# Fitting a nanobody to a HEAT repeat protein

How can a binder cover a helical surface where oily side chains sit among charged ones? Burying hydrophobic groups is generally favorable, but taking water away from a charge has a cost. Here a nanobody meets that problem on a HEAT repeat protein from Azospirillaceae.

Target: MTTHGKDASAAALIEEFRTQVKRYFHADIMGNRRTMKACLPKMGNAVQALDTVAPEGRMALVPLLKDADDGVRVYAAAYLFGRLPEEARAVWDEVLAGSKHPSAYLNVVSFKIIADWKPDDFIKAFE

Starting nanobody: EVQLVESGGGVVQPGGSLRLSCAASGFTSSILAMYWYRQAAGIERELIASIFDDGNTWYVDSVKGRFTISRDNSENTMYLQMNSLRAEDTGLYYCAARRRFGSSVEDPIDQYWGQGTLVTVSS

Predicted starting complex, target first:
């Protein structure tokens, strides 16, 4: 039952991550910087908990690289960059080329620059 | 000290026009994007127009074709030309700006706000 319990816990943590990313970008559209900043530790906490409870750790986020929501793809790629750097960059390139959410576009520009310039700092920020 | 100062708000009849300005000063790094938000009474603030340092623009559907955002690159001043104004355009209009590089990797948005300028469209 521990494997089934861990699978159910992992699914809940993936959904918490998705929810907090969507909430972050909704708050950005509404100009609510306080709510945006409150979402960031909740995203990170969900990913760190996945590293503890899921057998594959944060690699459980890989399906979110194909999520319908641009923002979810952007942040899932950020947390996966240390493991899947080429896949993460492909996601960011796709978001920049496609239909644009005005806030998700800016995060991608910054993420690409920092990941190129200081990849170790990027990985550490998304530990 | 970073400052954004809006001006040009006022009272206008429906169908009228206003031009808002936002002057930015005190930035030590380049400005990646500038924005107009509006807030009507009892409603959450909403993003209505964006202009990026490459000249690309974005508009919310409710203002497309009526509002035009522009930017004077030499003066760090942004404008919003508002034509065909409607009563539902009444609200506080805020300028915002984002640096190219924020202070945090995981939240790269380092956004600054003006104090707002009031636009009233009344018959």
């Amino acid at each position: 039952m521990t494997t089934h319990g861990k699978d159910a816990s992992a699914a809940a943590l993936i959904e918490e991550f998705r929810t907090q990313v969507k909430r972050y970008f909704h708050a950005d559209i509404m100009g609510n910087r306080r709510t945006m900043k409150a979402c960031l530790p909740k995203m990170g906490n969900a990913v760190q908990a996945l590293d503890t409870v899921a057998p594959e750790g944060r690699m459980a986020l890989v399906p979110l690289l194909k999520d319908a929501d641009d923002g979810v793809r952007v942040y899932a790629a950020a947390y996966l960059f240390g493991r899947l750097p080429e896949e993460a960059r492909a996601v960011w390139d796709e978001v920049l080329a496609g239909s644009k959410h005005p806030s998700a576009y800016l995060n991608v520009v910054s993420f690409k620059i920092i990941a190129d310039w200081k990849p170790d700092d990027f990985i550490k920020a998304f530990e | 000290e970073v400052q954004l100062v809006e001006s040009g708000g006022g009272v206008v009849q429906p169908g009228g026009s206003l031009r808002l300005s936002c002057a930015a000063s005190g930035f030590t790094s380049s400005i990646l994007a500038m924005y107009w938000y509006r807030q009507a009474a009892g409603i959450e603030r909403e993003l209505i127009a964006s202009i990026f340092d490459d000249g690309n623009t974005w508009y919310v559907d409710s203002v497309k074709g009526r509002f035009t955002i522009s930017r004077d690159n030499s003066e760090n001043t942004m404008y919003l030309q508002m034509n065909s104004l409607r009563a539902e355009d009444t609200g506080l209009y805020y300028c915002a700006a984002r640096r190219r590089f924020g202070s945090s990797v995981e939240d790269p948005i380092d956004q600054y706000w003006g104090q707002g300028t009031l636009v009233t469209v009344s018959s």

All structures and changes in binding are computed, not measured. Numbering runs sequentially along each chain, without an antibody scheme. Each design modifies the baseline, the best design so far.

## 1. Y35L

Problem: Binder Y35, in CDR1, grazes target L106. How does Y35L change affinity?

Solution: It probably raises it, and becomes the baseline. Leucine makes no steady contact, but binder R100 gains a backbone hydrogen bond to target S110, suggesting an indirect effect.

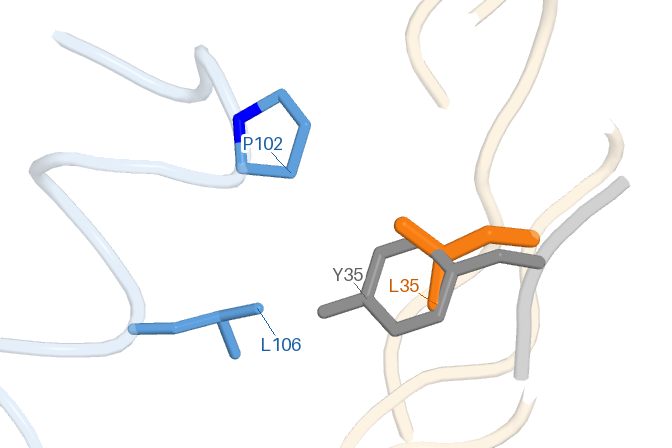
Y35L (old side chain gray, new orange) with target P102 and L106 (blue). The close-ups each come from a single predicted structure, whose polar contacts are dashed; only those that persist from model to model count as bonds in the text.

## 2. A33V, V105I, D107N

Problem: CDR1's A33 touches target L106. In CDR3, V105 meets target I114, F122, A125 and F126, while binder D107 hydrogen-bonds to target Y24 and salt-bridges target R33. Would these replacements improve the baseline?

Solution: No, a setback is predicted. Neutral asparagine loses both polar links, a plausible but unisolated cause.

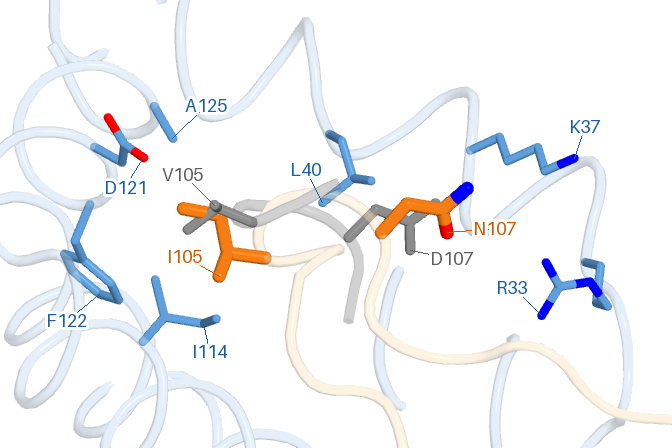
V105I and D107N with target R33, L40, I114 and F122.

## 3. L32D, R98F, D107Y

Problem: CDR1's L32 touches target L106 and V109, while CDR3's R98 and D107 pair with target D28 and R33. How does this combination rate?

Solution: Very harmful, most likely. No reliable binding arrangement emerges. Removing both salt bridges while putting a charge beside hydrophobic residues may explain why.

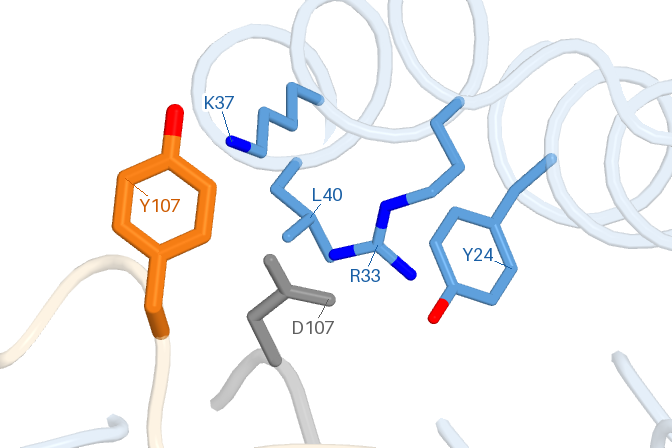
D107Y with target Y24, R33, K37 and L40.

## 4. D54E, V105Y, P108G

Problem: CDR2's D54 grazes target Y105. CDR3's V105 occupies its hydrophobic patch, and its neighbor P108 meets target N107, S110 and F111. Would these replacements mature affinity?

Solution: No, predicted affinity erodes. Binder E54 hydrogen-bonds to target Y105, but CDR3 loses packing and backbone hydrogen bonds. Flexible glycine may loosen the loop.

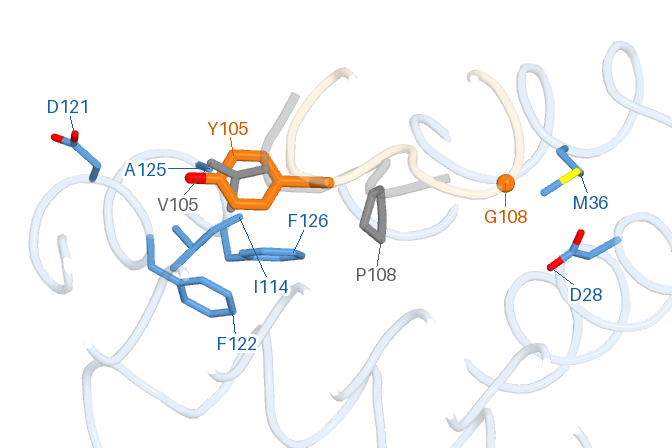
V105Y and P108G with target D28, M36, I114 and F126.

## 5. F52W, V105L, E106M, D107E

Problem: CDR2's F52 lies against target P102, Y105 and L106. CDR3's V105 and E106 touch target F126, and binder D107 bonds to target Y24 and R33. What happens to affinity?

Solution: It probably falls. The longer binder E107 keeps the salt bridge but loses target Y24. Reach may matter as well as charge, though the other replacements could contribute.

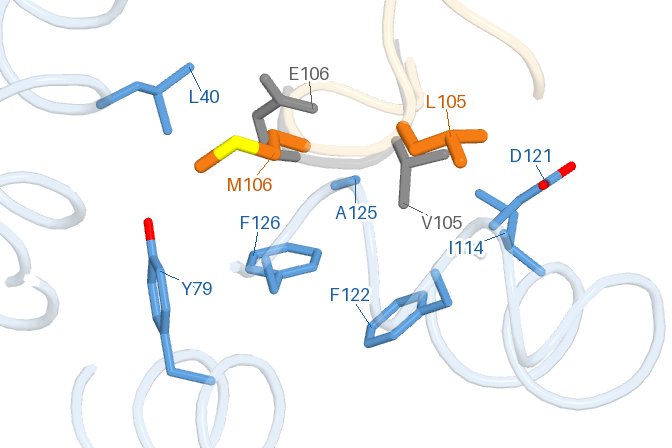
V105L and E106M with target I114, D121, A125 and F126.

## 6. R100S, F101N, E106L

Problem: CDR3's R100 and F101 rest on target I113, while binder E106 makes a backbone hydrogen bond to target Y75. Would this swap be an improvement?

Solution: No, it is predicted to be a lateral move, and the baseline stays. Binder S100 and N101 make no steady contacts. Leucine keeps the backbone bond, which apparently needs no acidic side chain.

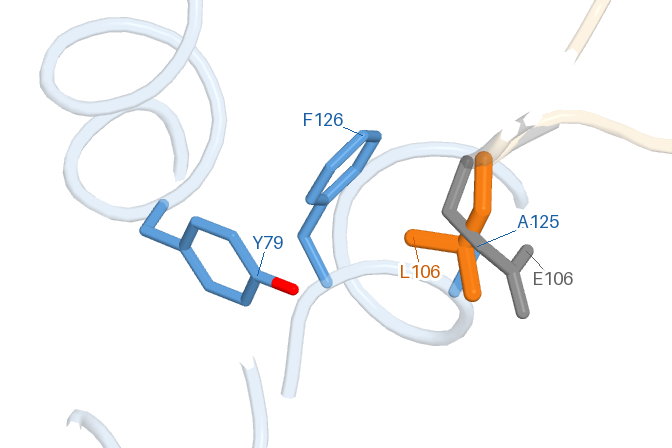
E106L with target Y79, A125 and F126.

## 7. V105I

Problem: Binder V105 sits against target I114, F122, A125 and F126. How does V105I rate alone?

Solution: Neutral, most likely, so valine stays. Isoleucine keeps those contacts and adds target D121. This points to A33V or D107N behind design 2's setback.

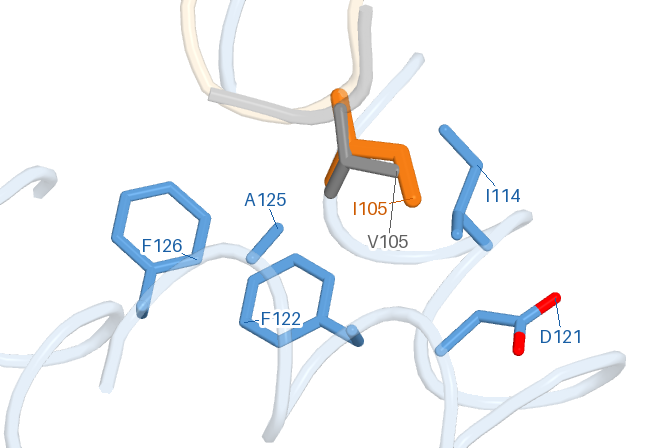
V105I with target I114, D121, F122, A125 and F126.

## 8. F52T, R100S, E106L

Problem: Binder F52 covers target P102, Y105 and L106. Binder R100 contacts target S110 and I113, and binder E106 contacts target Y75 and F126. Is this an affinity-maturing set?

Solution: Yes, by prediction, and all three replacements carry forward. Threonine makes little contact, but binder N56 gains a hydrogen bond to target Y105, and the new leucine adds target A125. Comparison with design 6 suggests that F52T, keeping binder F101, or both make the difference.

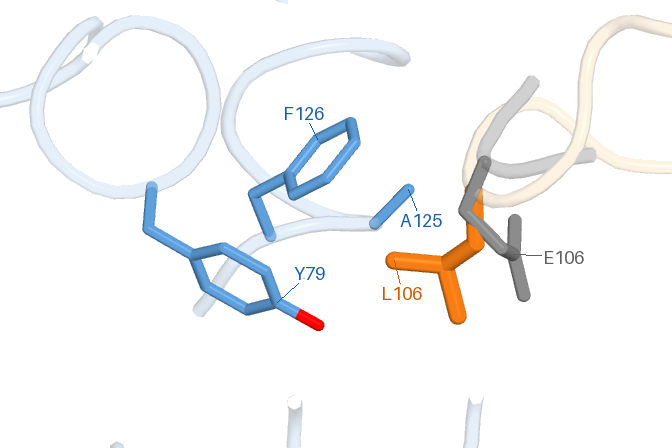
E106L with target Y79, A125 and F126.

## 9. S100R, F101P, P108L

Problem: In CDR3, S100 skims target I113, F101 touches target I114, and P108 meets target S110 and F111. How does affinity respond?

Solution: It probably rises, giving a new baseline. Arginine rests on target I113, proline spans target S110, I113 and I114, and leucine keeps its predecessor's partners. Fuller coverage of this helix may help, though no replacement earns individual credit.

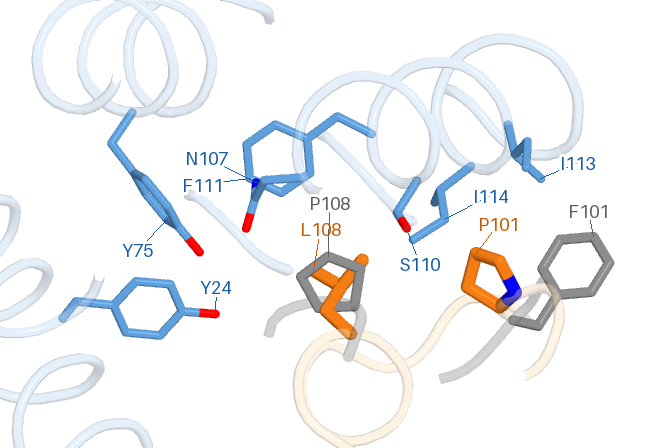
P108L and F101P with target S110, F111, I113 and I114.

## 10. T52F, W58F, V105I

Problem: Binder T52 grazes target Y105 and L106, and binder V105 touches target A125. CDR2's W58 meets target P102 and hydrogen-bonds to target K100's backbone. Would this design improve on the baseline?

Solution: No, predicted binding is similar, and the baseline stays. Both phenylalanines pack against target Y105, perhaps offsetting the lost tryptophan hydrogen bond.

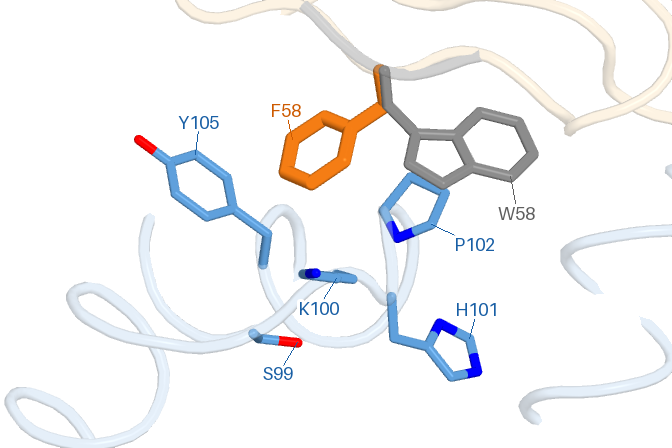
W58F with target K100, P102 and Y105.

## 11. L32T, W58F, P101N, G102V

Problem: Binder L32 touches target V109, and binder W58 contacts target K100 and P102. CDR3's P101 spans target S110, I113 and I114, while binder G102 skims the last. How do these replacements rate?

Solution: Most likely very harmful. Binder F58 keeps only target P102, and the other new residues make no steady contact. Lost hydrophobic packing is a plausible cause.

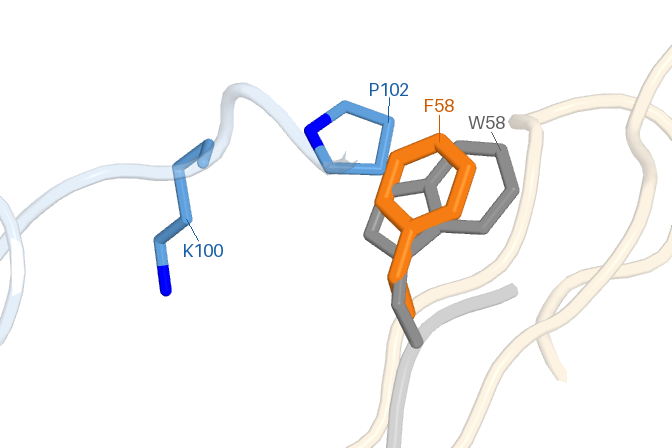
W58F with target K100 and P102.

## 12. L35Y

Problem: Binder L35 only brushes target L106. Would restoring tyrosine mature affinity?

Solution: No, affinity is expected to erode, consistent with design 1. Tyrosine also just brushes that residue, and the contacts do not explain the decline.

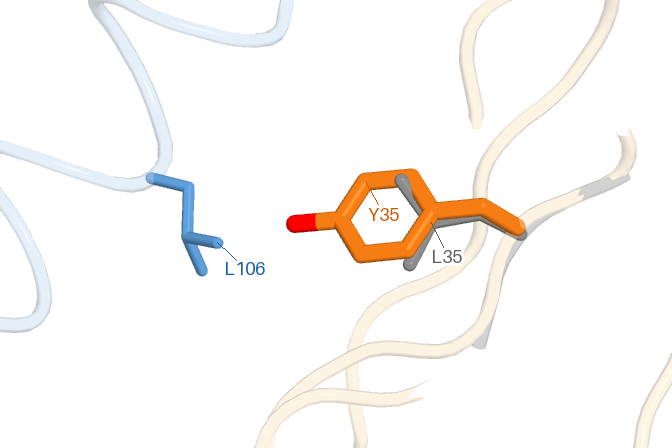
L35Y with target L106.

## 13. A33V, R98N, D110E

Problem: Binder A33 touches target L106, binder R98 salt-bridges target D28 near target R33, and CDR3's D110 has no steady partner. How do these replacements change affinity?

Solution: They probably lower it sharply. Valine keeps alanine's contact and glutamate remains unpartnered, making arginine's lost salt bridge the leading suspect.

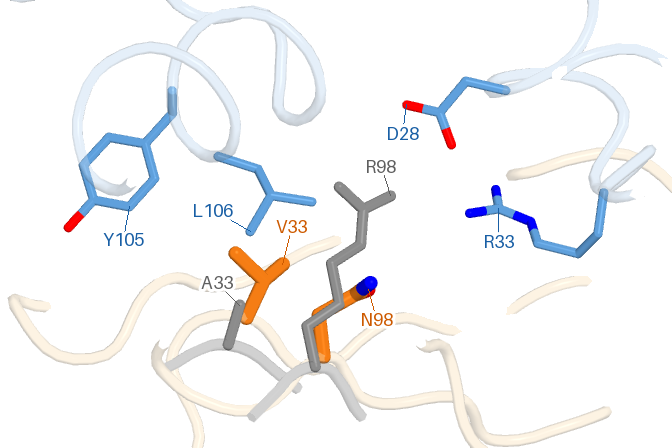
R98N and A33V with target D28, R33, Y105 and L106.

## 14. L32N, R100G, P101F

Problem: Binder L32, R100 and P101 together cover target V109, S110, I113 and I114. Would this swap improve binding?

Solution: No, a large setback is predicted. Asparagine hydrogen-bonds to target S110, but glycine hardly makes contact and phenylalanine keeps only target I114. The new bond seemingly cannot repay the lost packing.

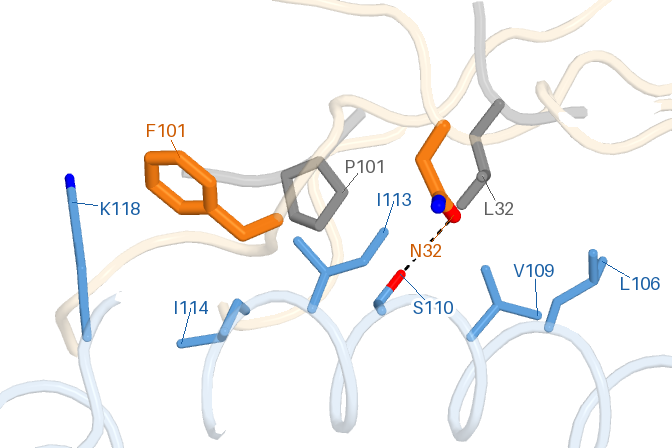
P101F and L32N with target V109, S110, I113 and I114.

## 15. D54V, L108S, I109Y, Q111D

Problem: Binder D54 has no steady partner. In CDR3, L108 meets target S110 and F111, I109 contacts target R33, K37 and L40, and Q111 touches target R33. How does this set rate?

Solution: Very harmful, by prediction. Serine disengages, tyrosine keeps only target L40, and the new aspartate lies near target D28. Lost packing and charge repulsion may both contribute.

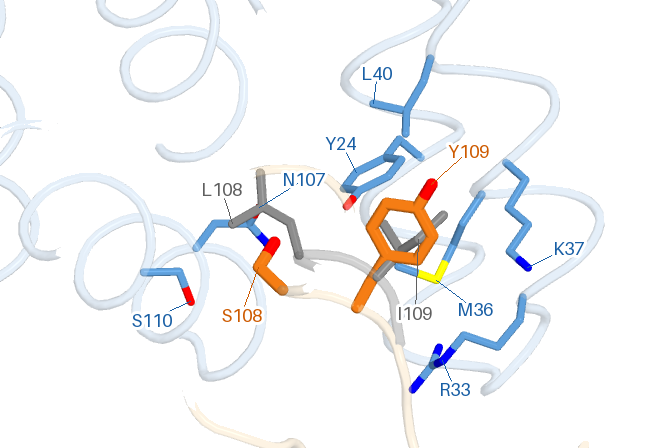
I109Y and L108S with target R33, K37, L40 and S110.

## 16. L35Y, T52F, W58F, D110F

Problem: Binder L35 and T52 graze target L106, binder W58 contacts target K100 and P102, and binder D110 is unpartnered. Would these replacements mature affinity?

Solution: Yes, predicted affinity rises, and all four are kept. Binder F52 covers target Y105 and L106, binder F58 spreads over target K100, H101, P102 and Y105, and binder D54 hydrogen-bonds to that tyrosine. Binder Y35 and F110 make only glancing contact. Given designs 10 and 12, the gain may depend on D110F or on the combination.

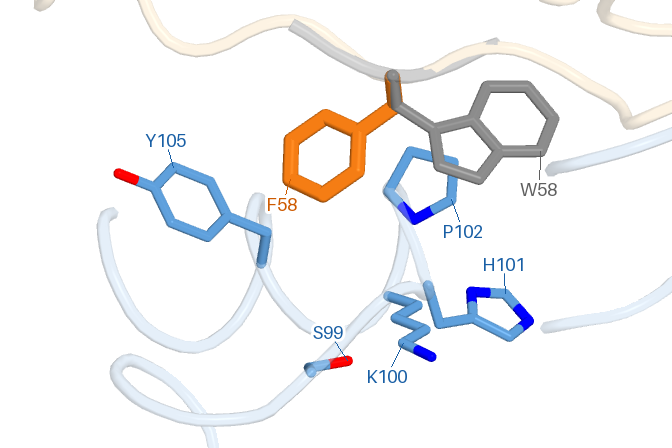
W58F with target K100, H101, P102 and Y105.

## What this target wants

Design 16 is the overall best, predicted to bind far better than the start.

Final nanobody: EVQLVESGGGVVQPGGSLRLSCAASGFTSSILAMYWYRQAAGIERELIASIFDDGNTFYVDSVKGRFTISRDNSENTMYLQMNSLRAEDTGLYYCAARRRPGSSVLDLIFQYWGQGTLVTVSS

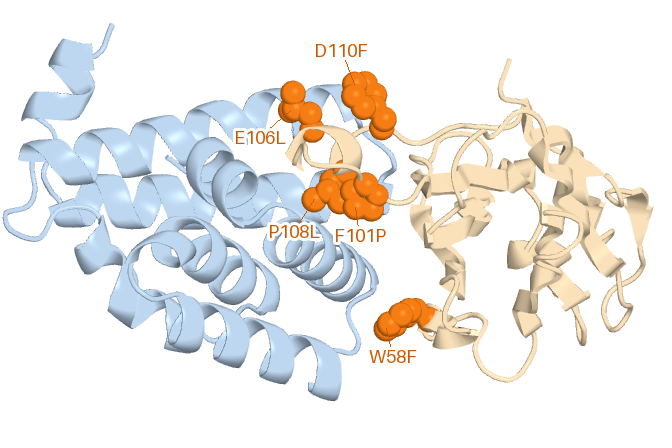
The final complex, with the target pale blue, the binder pale orange and side chains that differ from the start as orange spheres.

The predictions favor a largely hydrophobic CDR3. Binder P101 and L108 cover the target helix from S110 to I114, binder V105 reaches target F111 and F126, and binder I109 lies against target R33, K37 and L40. Alongside this packing, they favor arginine at binder position 98 to pair with target D28.

In CDR2, the preferred combination puts aromatic rings at 52 and 58, with polar D54 and N56 bonding to target Y105, although threonine also serves at 52. Framework Y37 and L47 hydrogen-bond to the target backbone at D28 and I29. Tested alone, leucine beats tyrosine at binder position 35, even though the best design carries tyrosine.

The cautions come from combined replacements, so they are tentative. The predictions disfavor losing binder R98, making binder position 32 polar, or putting glycine or serine at its position 108. Every design replacing binder D107 also fares worse, though it makes no steady contact in the final complex. Finally, they argue against placing another acid beside target D28.